Side-chain choices for a nanobody against a RelE/ParE family toxin

The target is the RelE/ParE family toxin component of a toxin-antitoxin system from Campylobacterales.

Target sequence: MWSIDFVNQKAVDEFLGIPKNIRSRLTHIFELLKIQGNQLGEPHTKSLQDGFFEIRAKSSEGIARSIYCYQKGKQILILISVVKKKDKLPKSIMQIAKYRLKEFENGNN

Starting nanobody (VHH), numbered sequentially along the chain: QLQLVESGGGLVQAGGSMRLSCAASRNVDLFTVGWHRQAPGKQRELVAKIFANFIVYADSVKGRFTISRDNTKNTVYLQMNSLKVEDTAVYYCAATDLATDETYWGQGTQVTVSS

Folding the sequences together gives this model.
Amino acid sequence: MWSIDFVNQKAVDEFLGIPKNIRSRLTHIFELLKIQGNQLGEPHTKSLQDGFFEIRAKSSEGIARSIYCYQKGKQILILISVVKKKDKLPKSIMQIAKYRLKEFENGNN
Amino acid sequence: QLQLVESGGGLVQAGGSMRLSCAASRNVDLFTVGWHRQAPGKQRELVAKIFANFIVYADSVKGRFTISRDNTKNTVYLQMNSLKVEDTAVYYCAATDLATDETYWGQGTQVTVSS
Repeated sequence: MWSIDFVNQKAVDEFLGIPKNIRSRLTHIFELLKIQGNQLGEPHTKSLQDGFFEIRAKSSEGIARSIYCYQKGKQILILISVVKKKDKLPKSIMQIAKYRLKEFENGNN
Repeated sequence: QLQLVESGGGLVQAGGSMRLSCAASRNVDLFTVGWHRQAPGKQRELVAKIFANFIVYADSVKGRFTISRDNTKNTVYLQMNSLKVEDTAVYYCAATDLATDETYWGQGTQVTVSS
């Protein structure tokens, strides 16, 4: 079974700041990821570039996205969560995710 | 619904150790789970909590208490070492569902530290 972990406290705060109807839908996908891990795919997860993945949840309150990656030891690492009205992720979100991953990996040296 | 049952409390001498257990009626992996305590005449206060890979301790217990979880048993533990008389309180397990923000409480277990 896979673990769900967050890269840092800011990633936790972002996730908890998502409106709860949307957050509830995201946690459903987390349950699937815990069981299926990297075998889970569309429509629940979307592969981005460079080993990053996205999950989406939508409700009447908006659309939330969480960017994550798979780590050694069956770890799913949540890097950033945002609530957006647009379909495409801005480059700044991916840059933050990459930066947080690098900091996480350096702190685990 | 989620039910939480604390166990392991009792009487212990100062300087001693005690381990509390909080058994959950179902999986709590996506809950914030923690321990609070309430001494006579005082407000309930956070002791320790665990969420995913993050743990928070109250300053008064840091270095003496350790929170941990065993997800195969749906159980959260509080190992209490170097106990002091001021640690005397009723200890409550609490779990907050990430999806709903709903908080569930146990009935509490008494910890009494004698000098």

Every structure and every judgment of binding here comes from computation, with no experimental measurement behind it.

1. Q: In the nanobody's CDR3 loop, D101 forms a salt bridge with target R23. What does D101W do? A: The predicted effect is negative, and the starting design remains the current lead. The tryptophan cannot be placed reliably, so its contacts are unknown, but removing the negative charge opposite the arginine is a likely cost.

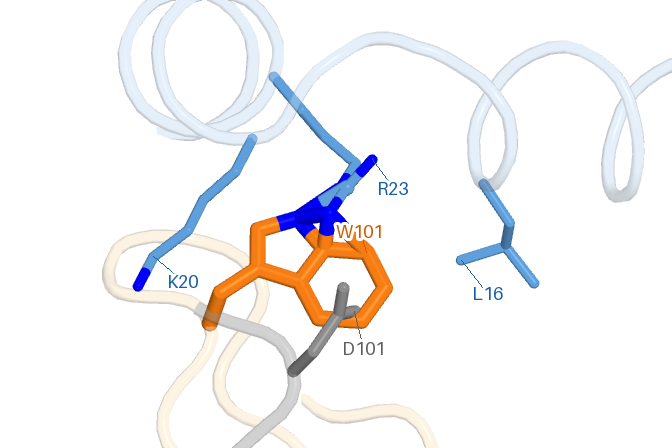
D101W near target L16, K20 and R23, with the old side chain gray, the new one orange and target residues blue. These views use one predicted model apiece and draw its polar contacts as dashes; the text goes by what most predictions agree on, which may be fewer bonds.

2. Q: L98, also in CDR3, rests against target F15 and L16 while its backbone hydrogen-bonds to R23. How does L98A fare? A: Predicted affinity increases greatly, and this mutant becomes the current lead. A98 keeps the F15 contact and the hydrogen bond but leaves L16. Nanobody F51 now reaches target F15 and L16, and nanobody L30 reaches target I4, suggesting that the smaller residue lets neighboring loops settle closer.

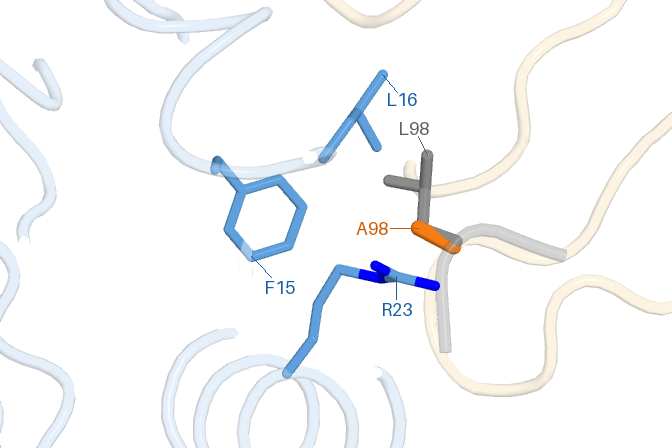
L98A beside target F15, L16 and R23.

3. Q: N53 in CDR2 hydrogen-bonds to the backbone of target F6, on a strand. What follows from N53M? A: The mutant ranks lower than the current lead. Methionine only grazes target D5 and F6, and nanobody F51 loses target L16. A nonpolar side chain cannot replace the amide's bond to the strand, which probably explains the drop.

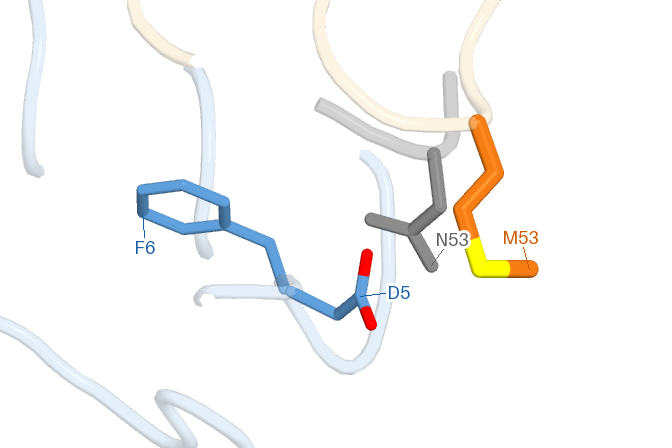
N53M with target D5 and F6.

4. Q: Nanobody A98 touches target F15 and bonds to R23 through its backbone. What happens with A98M? A: Predicted affinity decreases sharply, so alanine stays. Methionine preserves these interactions, but nanobody F51 no longer meets target F15. As with leucine, a long side chain here seems to keep F51 from its preferred position.

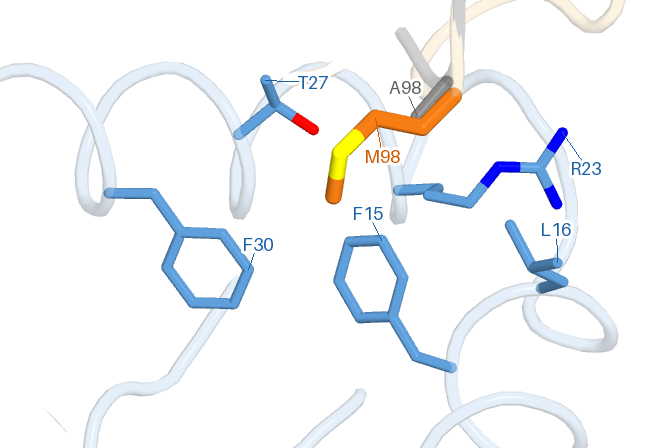
A98M among target F15, L16, R23, T27 and F30.

5. Q: T100 in CDR3 makes only glancing contact with target K20. Where does T100D rank? A: It ranks about level with the current lead and is not carried forward. The new aspartate lies against K20 without forming a salt bridge, while nanobody D101 loses its contact with that lysine. The exchange may simply cancel out.

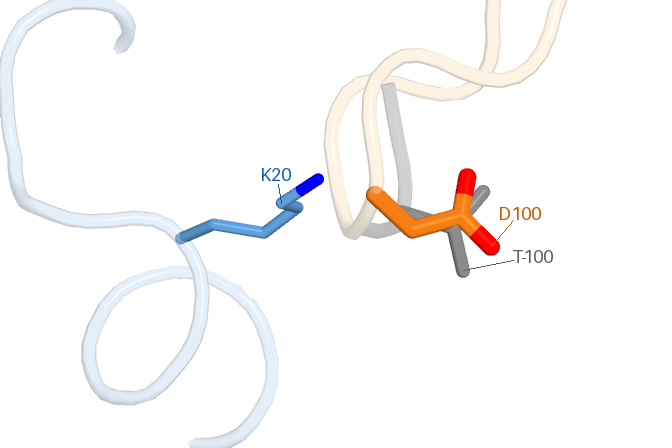
T100D next to target K20.

6. Q: D29 in CDR1 makes a salt bridge with K34, on a target helix. What is expected of D29Y? A: It is expected to reduce affinity, and D29 is retained. Tyrosine lies against target I4 and hydrogen-bonds to its backbone and to D5. These gains apparently fail to cover the losses: the salt bridge, the hydrogen bond from nanobody N27 to target K34, and the contact of nanobody L30 with target I4.

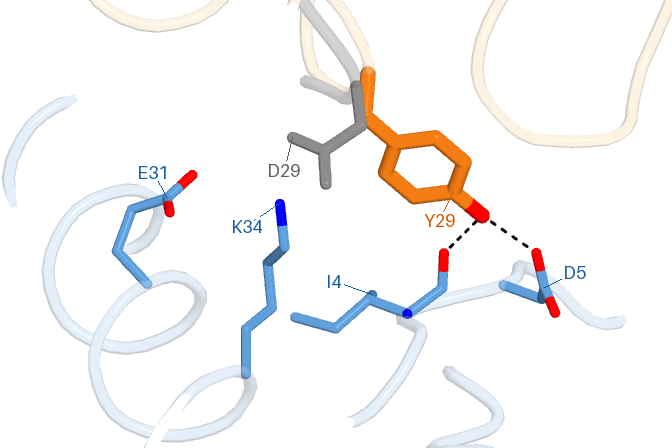
D29Y with target I4, D5, E31 and K34.

7. Q: Next along CDR1, L30 nestles against target I4, T27 and F30. How does L30R compare with the current lead? A: It ranks lower. Arginine holds on to T27 alone, and nanobody N27 loses its hydrogen bond to target K34. A charged group probably suits this largely hydrophobic patch poorly, and it may also repel the nearby lysine.

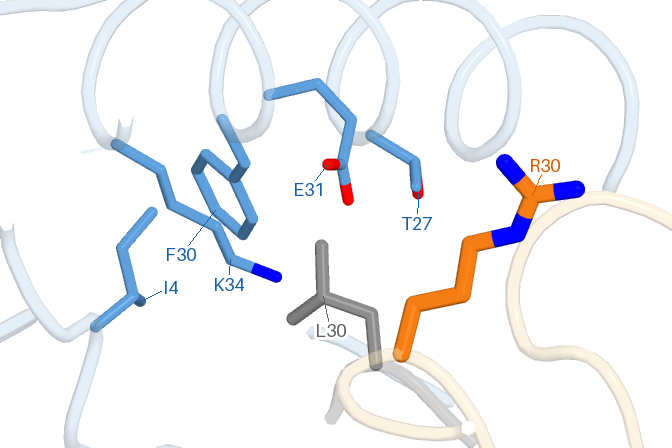
L30R among target I4, T27, F30, E31 and K34.

8. Q: F54 in CDR2 lies across target F6, N8, Q9 and V12. What is the effect of F54S? A: The predicted effect is positive, making L98A+F54S the current lead. Serine gives up F6 and N8, still touches V12 and adds a hydrogen bond to Q9. The benefit could come from that bond, from removing a ring too bulky for the site, or from both.

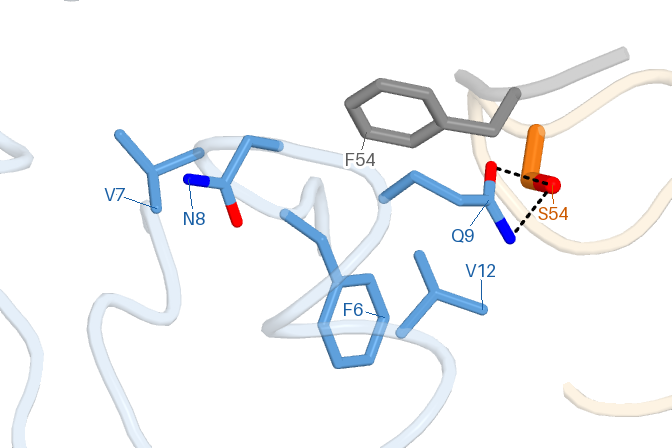
F54S with target F6, V7, N8, Q9 and V12.

9. Q: In this lead, nanobody D29 both leans on target K34 and pairs with its charge. What does D29L bring? A: A large decrease in predicted affinity, so the mutation is dropped. Leucine contacts target I4 and K34, but its side chain offers neither a salt bridge nor a hydrogen bond. Hydrophobic contact alone appears insufficient here.

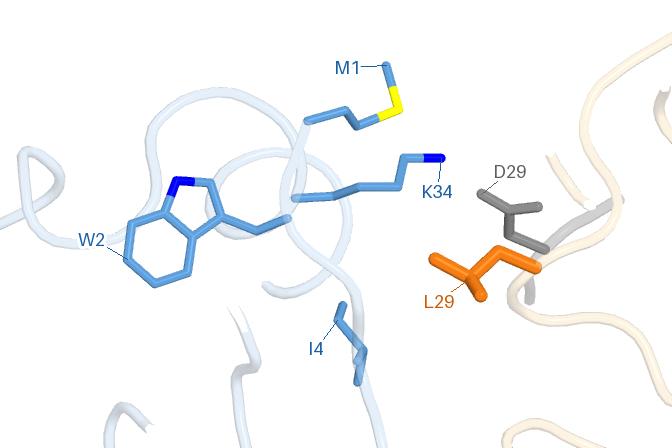
D29L near target M1, W2, I4 and K34.

10. Q: N27 in CDR1 hydrogen-bonds to target K34. How does N27W turn out? A: This mutant ranks below the current lead. Tryptophan finds no consistent partner on the target, and nanobody L30 loses touch with target E31. The likely cost is giving up a polar interaction with the lysine for nothing in return.

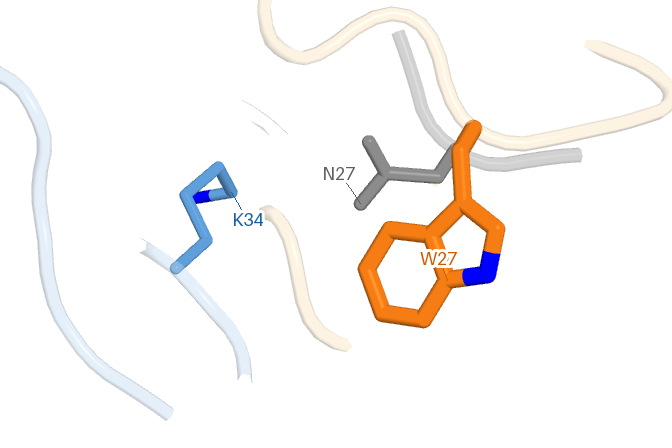
N27W and target K34.

11. Q: Nanobody A98 now engages the target through its backbone hydrogen bond to R23. What comes of A98G? A: The predicted effect is strongly negative, and alanine is kept. The hydrogen bond survives, but nanobody L30 and D101 lose contact with target E31 and K20, respectively. The contacts at position 98 do not explain the result; glycine may loosen the loop or leave a small cavity.

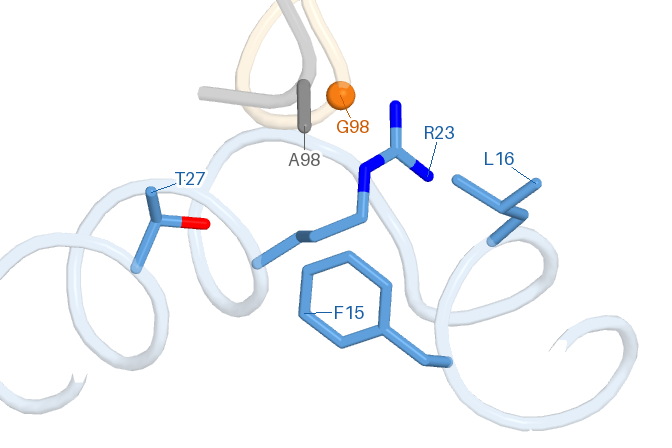
A98G beside target F15, L16, R23 and T27.

12. Q: F51 in CDR2 sits in a hydrophobic patch formed by target F6, V12, F15 and L16. What is predicted for F51V? A: It ranks far lower than the current lead. Valine merely brushes V12 and misses the rest. Although hydrophobic, it is probably too small to fill the space between the target's strand and helix.

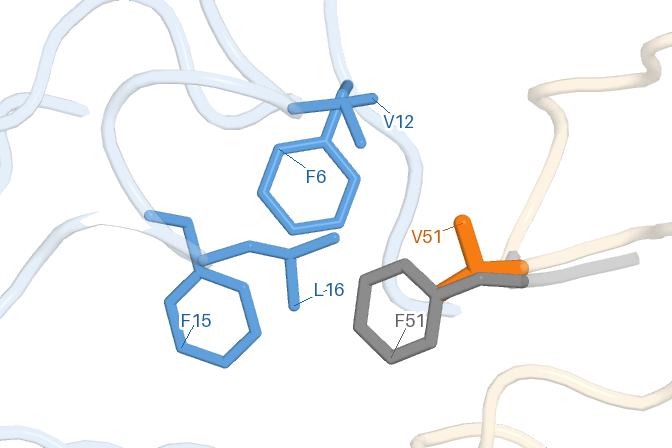
F51V with target F6, V12, F15 and L16.

13. Q: Nanobody D29 still rests against target K34 in a salt bridge. How does D29Q fare? A: Predicted affinity is essentially unchanged, and the current lead keeps D29. Glutamine touches target S3 and K34 and hydrogen-bonds to the I4 backbone, while nanobody L30 gains contact with K34. This plausibly offsets the lost charge pair. Unlike tyrosine or leucine, glutamine combines a polar bond with continued contact to the lysine.

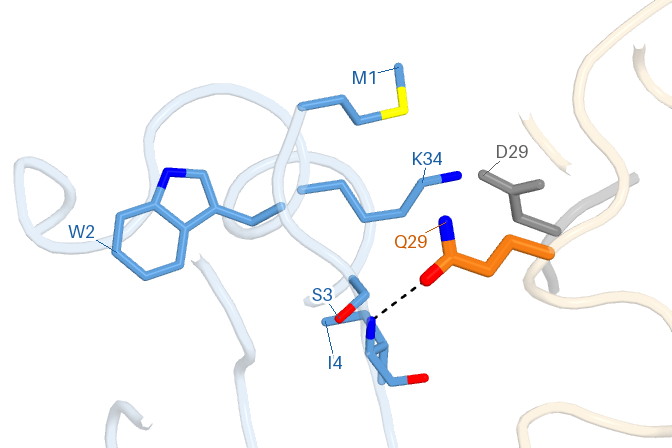
D29Q near target M1, W2, S3, I4 and K34.

14. Q: D101 in CDR3 lies against target K20 and forms a salt bridge with R23. What does D101G do? A: It is expected to reduce affinity substantially, so aspartate stays. Glycine is left with just a faint contact to R23. Together with the tryptophan mutant, this suggests that these basic helix residues favor an acidic partner, though added loop flexibility may also contribute.

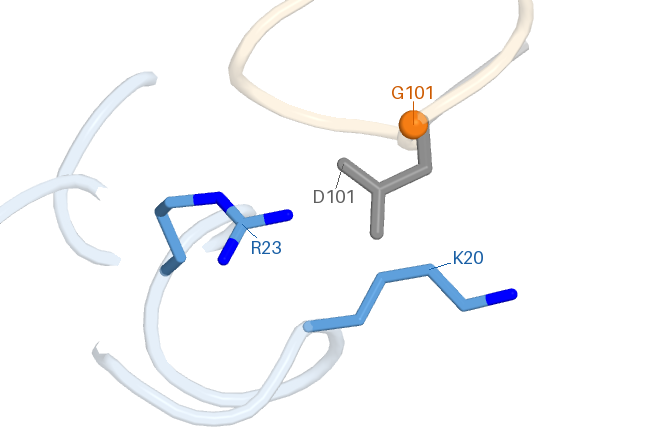
D101G beside target K20 and R23.

15. Q: A99 in CDR3 sits against target helix residues S24 and T27. Where does A99Y rank? A: Lower than the current lead. Tyrosine retains these contacts and extends to target H28, so lost contacts cannot account for the outcome. Perhaps the loop runs too close to the helix to hold a ring comfortably.

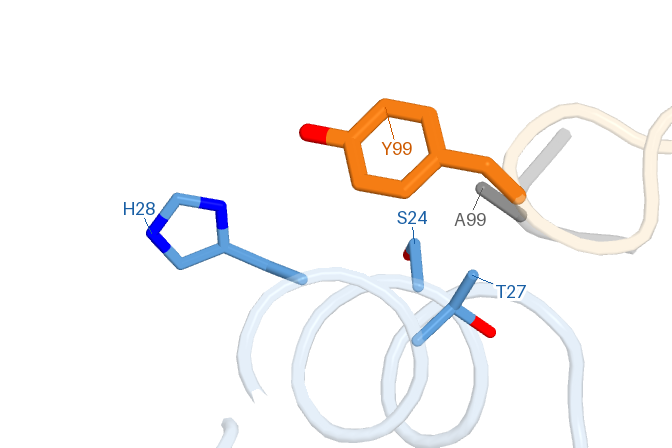
A99Y with target S24, T27 and H28.

16. Q: N53 in CDR2 touches target D5 and hydrogen-bonds to the F6 backbone. What happens with N53Y? A: Predicted affinity decreases steeply, and asparagine remains. Tyrosine only skims target F6, V7 and F104, and the hydrogen bond is gone. As with methionine, the likely lesson is that a short amide can meet the strand in a way these larger side chains cannot.

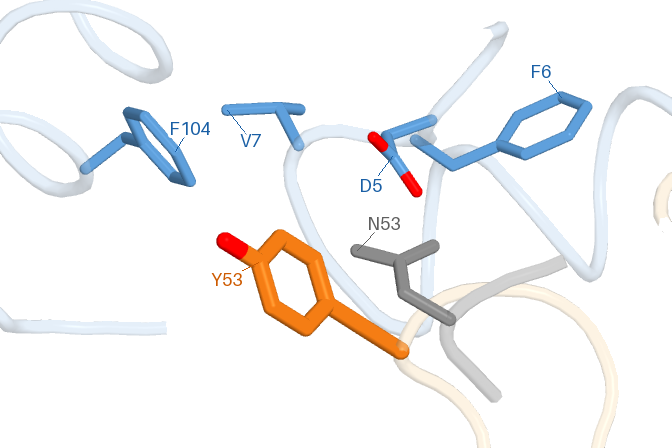
N53Y near target D5, F6, V7 and F104.

17. Q: S54 in CDR2 hydrogen-bonds to target Q9 and touches V12. What follows from S54I? A: The mutation is expected to enhance affinity, and L98A+S54I becomes the current lead. Isoleucine fits against target N8, Q9 and V12, although the hydrogen bond disappears and nanobody F51 loses target L16. Since isoleucine outranks serine, which outranks phenylalanine, shape probably matters more here than that bond.

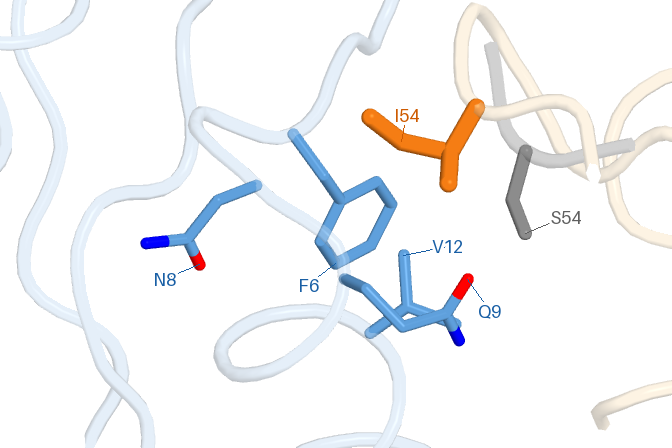
S54I with target F6, N8, Q9 and V12.

18. Q: Nanobody F51 now contacts target F6, V12 and F15. How does F51I compare? A: The predicted effect is about neutral, and phenylalanine is retained. Isoleucine touches only V12, but nanobody A98 picks up target F15. That compensation and a little extra bulk may explain why it is tolerated where valine is not, although the valine mutant also differs at position 54.

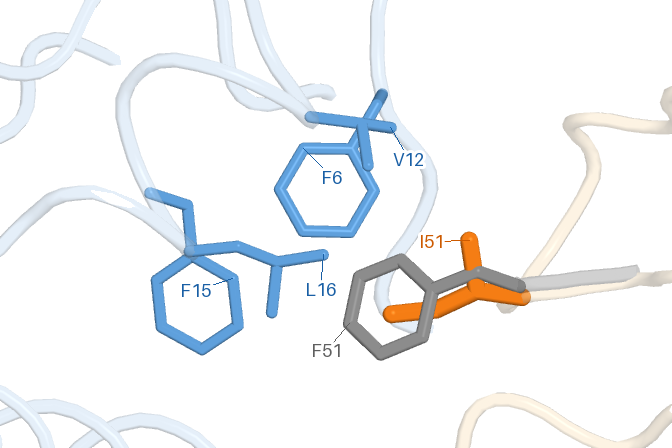
F51I among target F6, V12, F15 and L16.

The best design overall is L98A+F54I relative to the start. It ranks far higher than the starting nanobody, and its interface is predicted with confidence.

Final sequence: QLQLVESGGGLVQAGGSMRLSCAASRNVDLFTVGWHRQAPGKQRELVAKIFANIIVYADSVKGRFTISRDNTKNTVYLQMNSLKVEDTAVYYCAATDAATDETYWGQGTQVTVSS

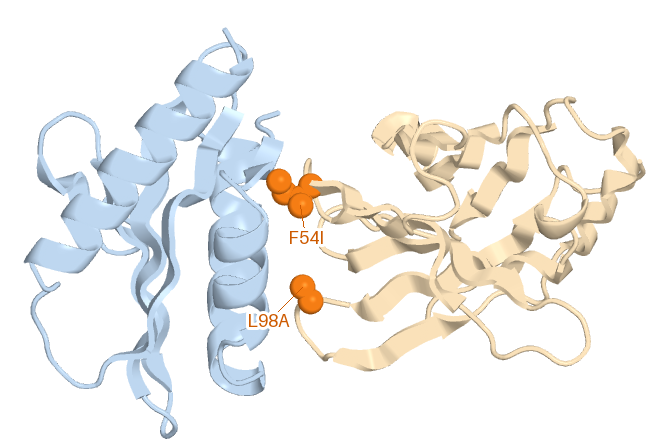
The whole final complex, with the target pale blue, the nanobody pale orange and side chains that differ from the start as orange spheres.

The predictions favor a binder that covers this target's hydrophobic patches with side chains of suitable size. Nanobody position 51 takes phenylalanine against target F6, V12 and F15, with isoleucine a comparable alternative. Position 54 does best with isoleucine against target N8, Q9 and V12, and position 30 prefers leucine to arginine beside target T27 and F30. In CDR3, alanine is favored at both 98 and 99, close to the target's helices.

They also favor specific polar partners: nanobody D101 for target R23, nanobody N53 for the backbone of target F6, and nanobody N27 and D29 near target K34, with glutamine acceptable at 29. The choices to avoid in the binder are bulky replacements for these polar residues, leucine at 29, valine at 51, large side chains at 98 or 99, and glycine at 98 or 101.